Scientist: The target is a DinB family protein from Cytophagaceae, with this sequence: MSLLKELIALYDRDLKALRNEIESYPDDASVWKKAEGINNPGGNVFLHLMGNLNTFFGAVYANTGYVRDRPLEFSASGISRAKLLAMLDEIHPIVLQVLRDFPAEKLGEIYPIKIFDEEKTVSYIFIHLETHLAYHLGQMNYHRRILS

The starting binder is: MDEEIKEVLEEFANEVFKKDGKLPPEEFVDIGVDYLRKALEGDDEALFEFAKKLDKIFEKHGIDIYKYI

This is the structural model for those sequences.
Amino acid sequence: MSLLKELIALYDRDLKALRNEIESYPDDASVWKKAEGINNPGGNVFLHLMGNLNTFFGAVYANTGYVRDRPLEFSASGISRAKLLAMLDEIHPIVLQVLRDFPAEKLGEIYPIKIFDEEKTVSYIFIHLETHLAYHLGQMNYHRRILS
Amino acid sequence: MDEEIKEVLEEFANEVFKKDGKLPPEEFVDIGVDYLRKALEGDDEALFEFAKKLDKIFEKHGIDIYKYI
Repeated sequence: MSLLKELIALYDRDLKALRNEIESYPDDASVWKKAEGINNPGGNVFLHLMGNLNTFFGAVYANTGYVRDRPLEFSASGISRAKLLAMLDEIHPIVLQVLRDFPAEKLGEIYPIKIFDEEKTVSYIFIHLETHLAYHLGQMNYHRRILS
Repeated sequence: MDEEIKEVLEEFANEVFKKDGKLPPEEFVDIGVDYLRKALEGDDEALFEFAKKLDKIFEKHGIDIYKYI
């Protein structure tokens, strides 16, 4: 299986899992509930993932015009699960479309914007962002589990 | 699993840990490879274990590999 086909499978699986995590919270308030041993409630982790994906896929490759406010990702609260799911419904197909349309021969090129001190290839960034998505999904799962 | 995924995880580990004057923990790349393999195979529990294992490494080494994104 090619790298892009593997990435499409991984991102699609994890974005579906993200939808399931939001849907599995018992109510809208629980998404924002602070808990001992948890740095960020699941809602803030979710907003962080939305800002991340809307930036690095949406703005960079899909020309969405998204302008990130990273501090707001961690300070916001009180957003309903329905509104969070609507955010996901918008970015999920964009991520997959970018990956489906991405020319395999360009995976070795430098990612269009600077994120780290050193330049990184597109493949590096796509893999890094997948592990970032998976990591935060696990944090949300833990937050939800300790609330039940 | 595409060998390039493993190579990128190794490059990432080297960059992150060498900046602090540390050698990468051997299990770091294995944790990422194991998760991605299990995810491609449809293992629904792999996600939780992946996040827990990474948190332990981040805590042990005092790092946050995702702080810029």

Colleague: All structures and effects on binding discussed here are computed rather than measured.

Scientist: What happens with F12L+F58E+Y66H?

Colleague: The variant is predicted to be harmful, so the starting design stays. In the binder's tail, Tyr66 lies against target His128, Thr131, His132 and Tyr135 and hydrogen-bonds to Thr131. The shorter histidine loses Thr131. Binder Glu58 trades packing on target Tyr135 for a hydrogen bond, while Leu12 keeps the old partners. The lost Thr131 bonds may matter, but no swap is isolated.

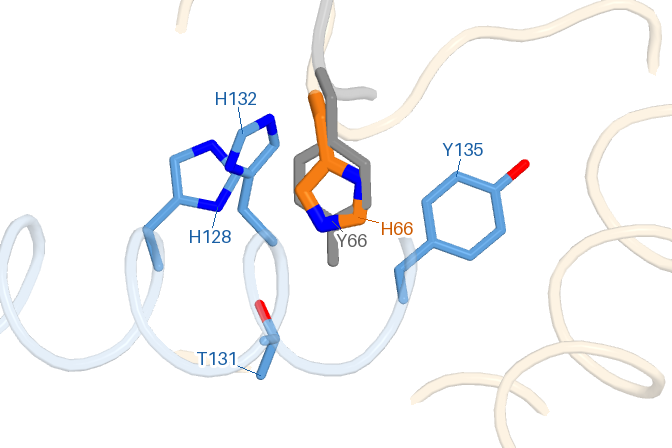
Y66H beside target His128, Thr131, His132 and Tyr135, with the old side chain gray, the new one orange and target residues blue. Dashes in these pictures mark polar contacts in a single prediction; a bond that most other predictions lack is treated as absent in the text.

Scientist: And L47A+F50Y+I69L?

Colleague: That is predicted to be very helpful, and it becomes the best design so far. At the binder's tip, Leu69 keeps the backbone hydrogen bonds to target Asn52 and Arg68 and adds Leu129 to its packing against Phe56, His128 and His132. Leucine's shape may suit that site better. In helix 3, Ala47 loses target Ala134 and Tyr50 keeps the same partners, so the credit is uncertain.

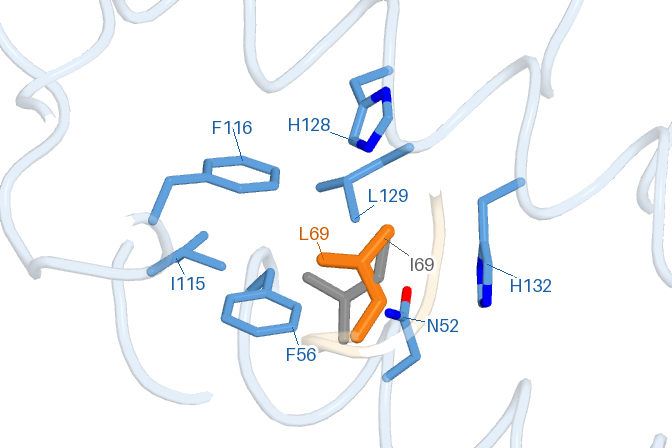
I69L among target Asn52, Phe56, His128, Leu129 and His132.

Scientist: Building on that, what about E45A+Y50H+D55L in helix 3?

Colleague: These swaps are predicted to be very harmful and are dropped. Beforehand, binder Glu45 forms a salt bridge with target Arg145, and Tyr50 and Asp55 both meet target Tyr135, Asp55 with a hydrogen bond. Leucine's side chain cannot make that bond, which may contribute, but the variant cannot be placed reliably, so its contacts are unknown.

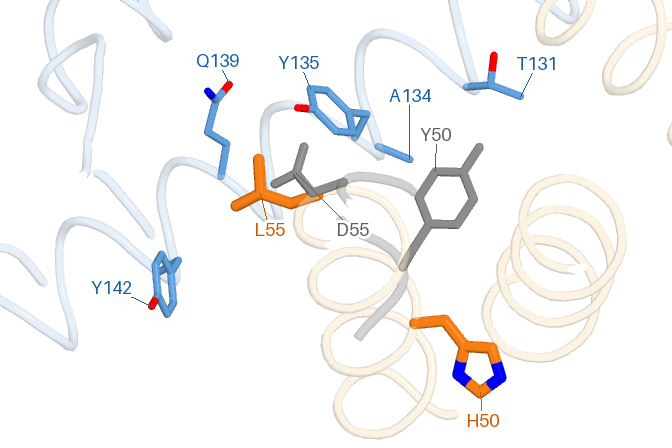
D55L and Y50H near target Thr131, Ala134 and Tyr135.

Scientist: What does L54A do alone?

Colleague: It is predicted to be very harmful, so Leu54 stays. Alanine still touches target Tyr135 from helix 3, but binder Tyr66 loses its packing on target His128 and its bond to the Thr131 backbone. Leucine's bulk probably helps hold the tail in place.

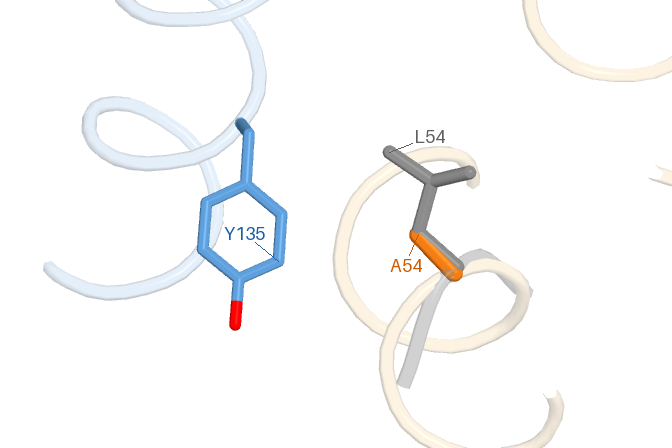
L54A beside target Tyr135.

Scientist: How does L40M+E45S+F58L fare?

Colleague: The prediction is that it is harmful, and it is set aside. In helix 2, the longer Met40 adds target Met1 and Glu6 to its partners Ala9 and Leu10, and binder Leu58 still meets target Tyr135. However, Ser45 gives up the salt bridge, and binder Phe48 loses target Tyr142 and Arg145. Gains in one place can accompany losses in another.

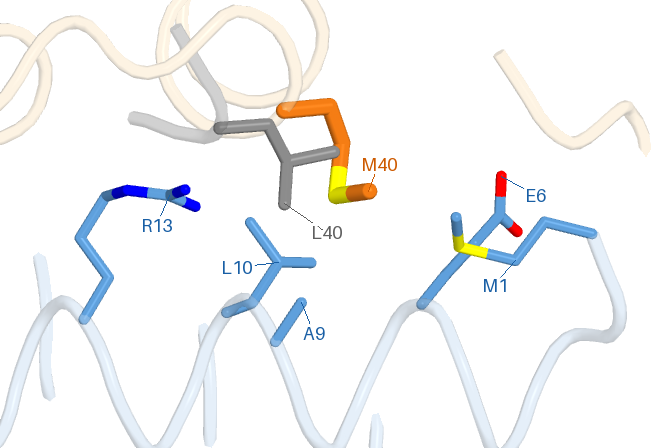
L40M near target Met1, Glu6, Ala9 and Leu10.

Scientist: And K19H, in helix 1?

Colleague: This swap is predicted to be harmful and is not kept. Binder Lys19 makes a salt bridge with target Asp117, whereas histidine finds no lasting partner, probably because it is shorter and mostly uncharged. Binder Tyr66 also loses some of its usual contacts.

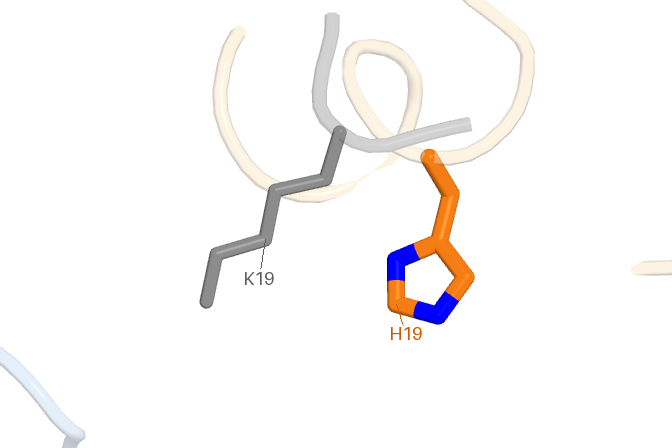
K19H, with the old binder laid onto the new pose and no target residue close enough to draw.

Scientist: What comes of E4V+F48E+Y66L?

Colleague: It is predicted to be very harmful and is discarded. Binder Leu66 leaves the tyrosine's site for target Arg70 and Phe74. Glu48 replaces aromatic packing with a salt bridge to target Arg145, which binder Glu45 loses, and Val4 only grazes the target. Removing two packed rings is a plausible cause.

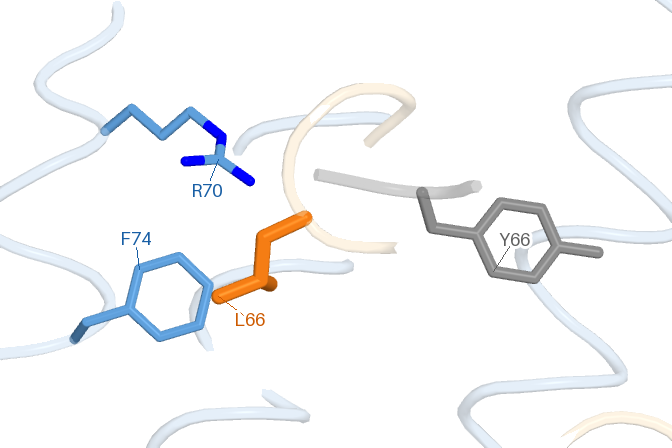
Y66L near target Arg70 and Phe74, with the old binder laid onto the new pose.

Scientist: What about A39N+Y66L+L69T?

Colleague: Together they are predicted to be harmful, so none carries forward. Binder Asn39 gains a hydrogen bond to target Asp14, and Thr69 one to target His132. But Leu66 again loses the tyrosine's contacts, and the small, polar Thr69 gives up leucine's packing. The new bonds apparently do not compensate.

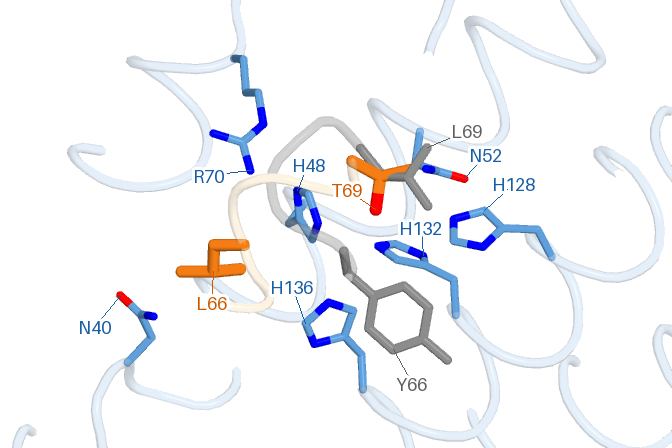
L69T and Y66L near target Asn52, Arg70, His128 and His132.

Scientist: And F12I+L23E+H61Y?

Colleague: This variant is predicted to be helpful and becomes the best design so far. In helix 1, Ile12 meets target Tyr124 and His128, as phenylalanine does. Binder positions 23 and 61 have no stable target contact before or after. Elsewhere, binder Tyr50 gains target Thr131 and Ile65 gains target His128, but the swapped residues' own contacts do not explain the improvement.

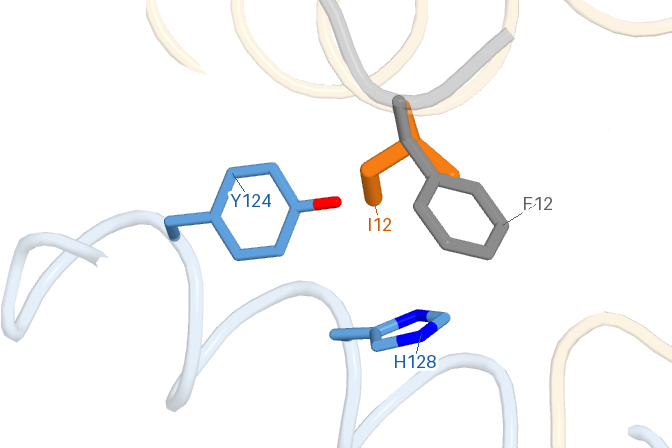
F12I beside target Tyr124 and His128.

Scientist: What does L40I do to that design?

Colleague: It is predicted to be harmless, with no clear gain, so Leu40 stays. Both side chains rest on target Ala9 and Leu10, consistent with their equal size and similar hydrophobicity.

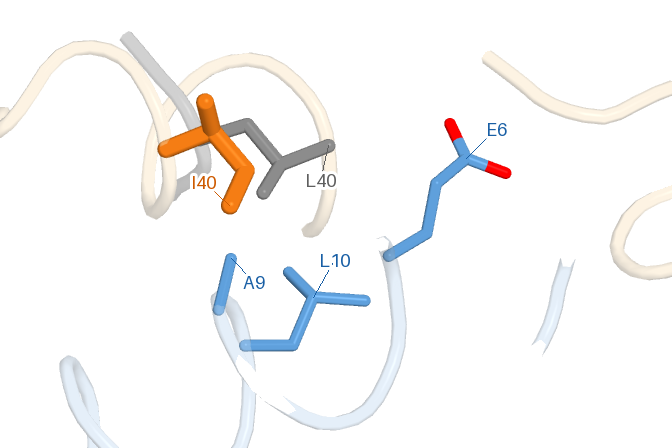
L40I beside target Glu6, Ala9 and Leu10.

Scientist: How about E4H+E45Q+L69H?

Colleague: The predicted effect is about neutral, and the variant is not adopted. Binder His4 hydrogen-bonds to target Ser123. His69 keeps target Phe56 and bonds to His132 and the Ile115 backbone, perhaps offsetting lost packing. Gln45 loses the bridge to target Arg145, which hints that this pairing is dispensable.

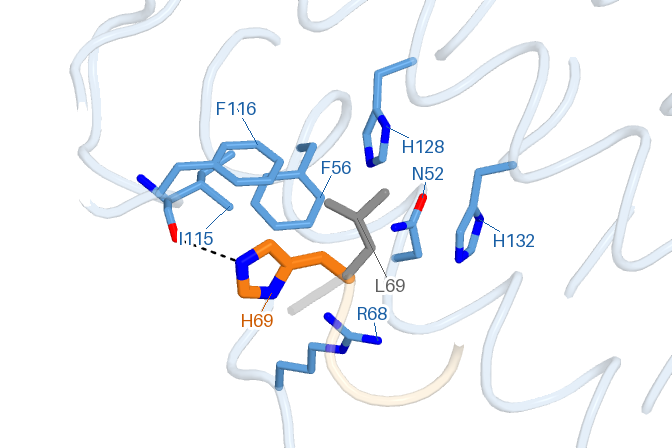
L69H among target Asn52, Phe56, Ile115 and His132.

Scientist: And D43V, in the loop after helix 2?

Colleague: It is predicted to be harmless but no improvement, so Asp43 remains. This binder position bonds to target Arg13 through its backbone, which valine can do too. The neighboring Asp44 and Glu45 lose their salt bridges at little apparent cost.

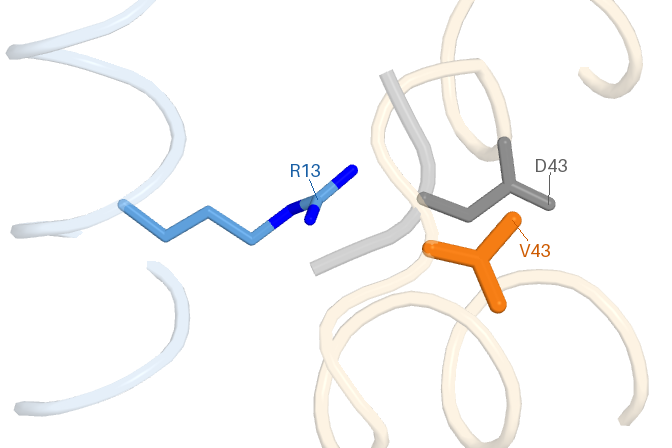
D43V beside target Arg13.

Scientist: What happens with I12Y+E15W+D44W?

Colleague: The combination is predicted to be harmful and is left behind. Binder Glu15 has a salt bridge to target Lys120 and a hydrogen bond to Tyr124, whereas tryptophan lies against target Phe116 and Glu118. Tyr12 also loses target Tyr124, and Trp44 leaves target Arg13 for Leu137, Gly138 and Asn141. The binder shifts, possibly to accommodate the larger rings.

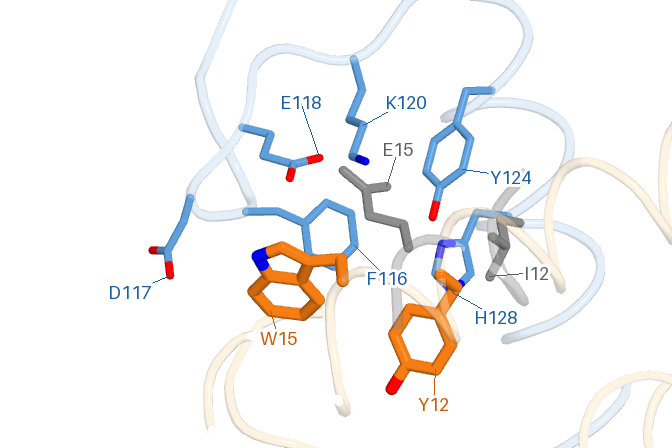
E15W and I12Y near target Phe116, Glu118, Lys120, Tyr124 and His128.

Scientist: What about A47L+F48Y+Y68P?

Colleague: It is predicted to be harmful, leaving the best design so far unchanged. Binder Leu47 regains target Ala134, Tyr48 loses target Asn141, and Pro68 settles against target Phe116. Binder Tyr50 and Ala51 lose contacts too. Extra bulk may unsettle helix 3, or proline may constrain the tail; this variant cannot separate the two.

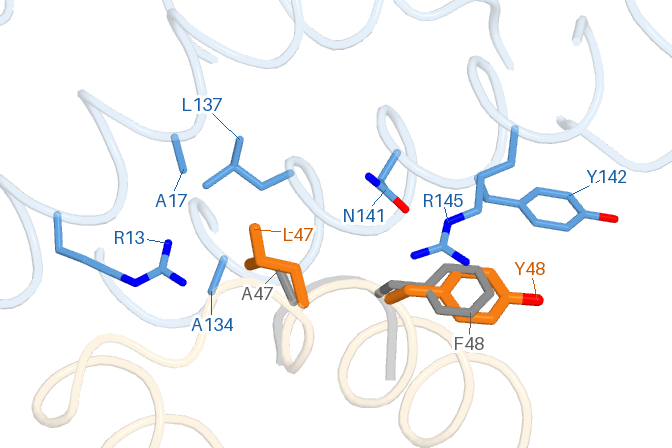
A47L and F48Y near target Ala134, Leu137, Asn141, Tyr142 and Arg145.

Scientist: And L36F, in helix 2?

Colleague: That swap is predicted to be helpful and joins the best design so far. Binder Leu36 touches only target Leu10. Phenylalanine keeps that contact and reaches Ile127, Glu130 and Thr131. Although binder Tyr50 and Ile65 lose some contact, the larger ring probably fills space between the target's helices, and here the credit belongs to one swap.

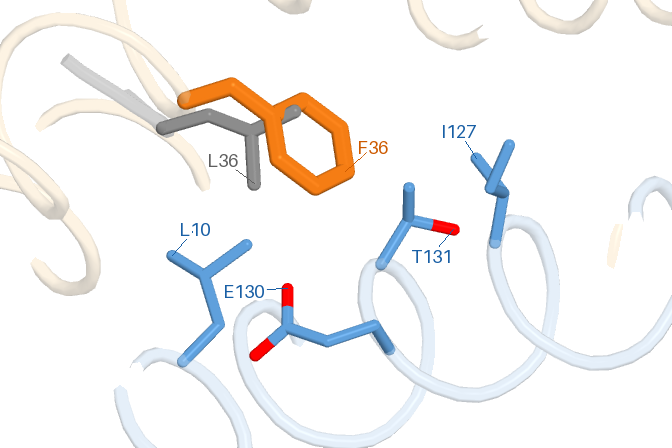
L36F among target Leu10, Ile127, Glu130 and Thr131.

Scientist: How does L40A+D44Y+F48M do?

Colleague: The variant is predicted to be harmful and is not retained. Binder Ala40 hardly reaches target Leu10, Tyr44 replaces the salt bridge to target Arg13 with packing, and Met48 trades packing on target Asn141 for a backbone bond to Tyr142. Reduced hydrophobic cover over Leu10 is one possible cause.

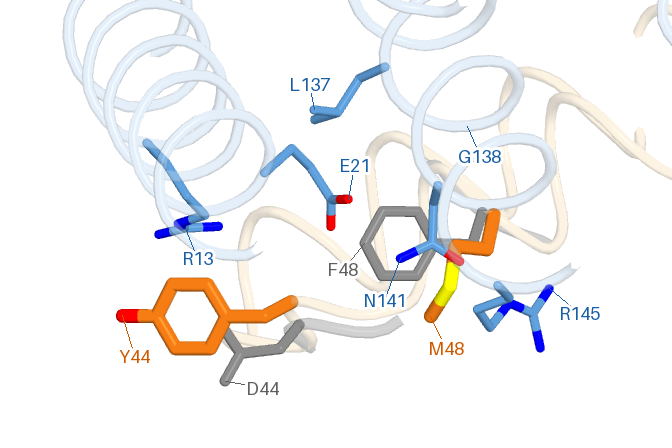
F48M and D44Y near target Arg13, Leu137, Asn141 and Arg145.

Scientist: Which design is best overall?

Colleague: The one carrying F12I+L23E+L36F+L47A+F50Y+H61Y+I69L, which has a confidently modelled interface and is predicted to bind far better than the start: MDEEIKEVLEEIANEVFKKDGKEPPEEFVDIGVDYFRKALEGDDEAAFEYAKKLDKIFEKYGIDIYKYL

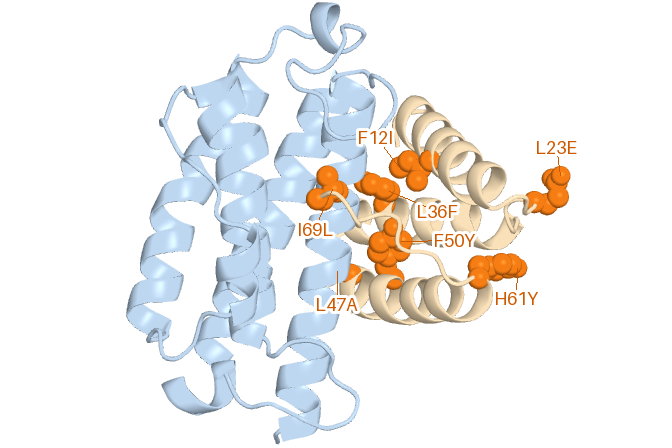
The final complex, with the target pale blue, the binder pale orange and side chains that differ from the start as orange spheres.

Scientist: So what does this target want from a binder?

Colleague: The predictions favor hydrophobic packing across its helices, with polar contacts alongside. Single swaps give the clearest guidance: phenylalanine at binder position 36 to span target Leu10 and Ile127, leucine at 54 against target Tyr135, lysine at 19 opposite target Asp117, and leucine or isoleucine at 40.

Less directly, they favor tyrosine at 66 to pack and hydrogen-bond around target Thr131, and leucine at 69 near target Phe56 together with binder Ala47 and Tyr50. Histidine at 69 is tolerated in one combination, and the charges at 43 and 45 seem optional. The predictions argue against shrinking Leu54 to alanine or exchanging Lys19 for histidine and, with the blame shared among swaps, against replacing Tyr66 or Phe48 or adding large rings at 12, 15 and 44 together.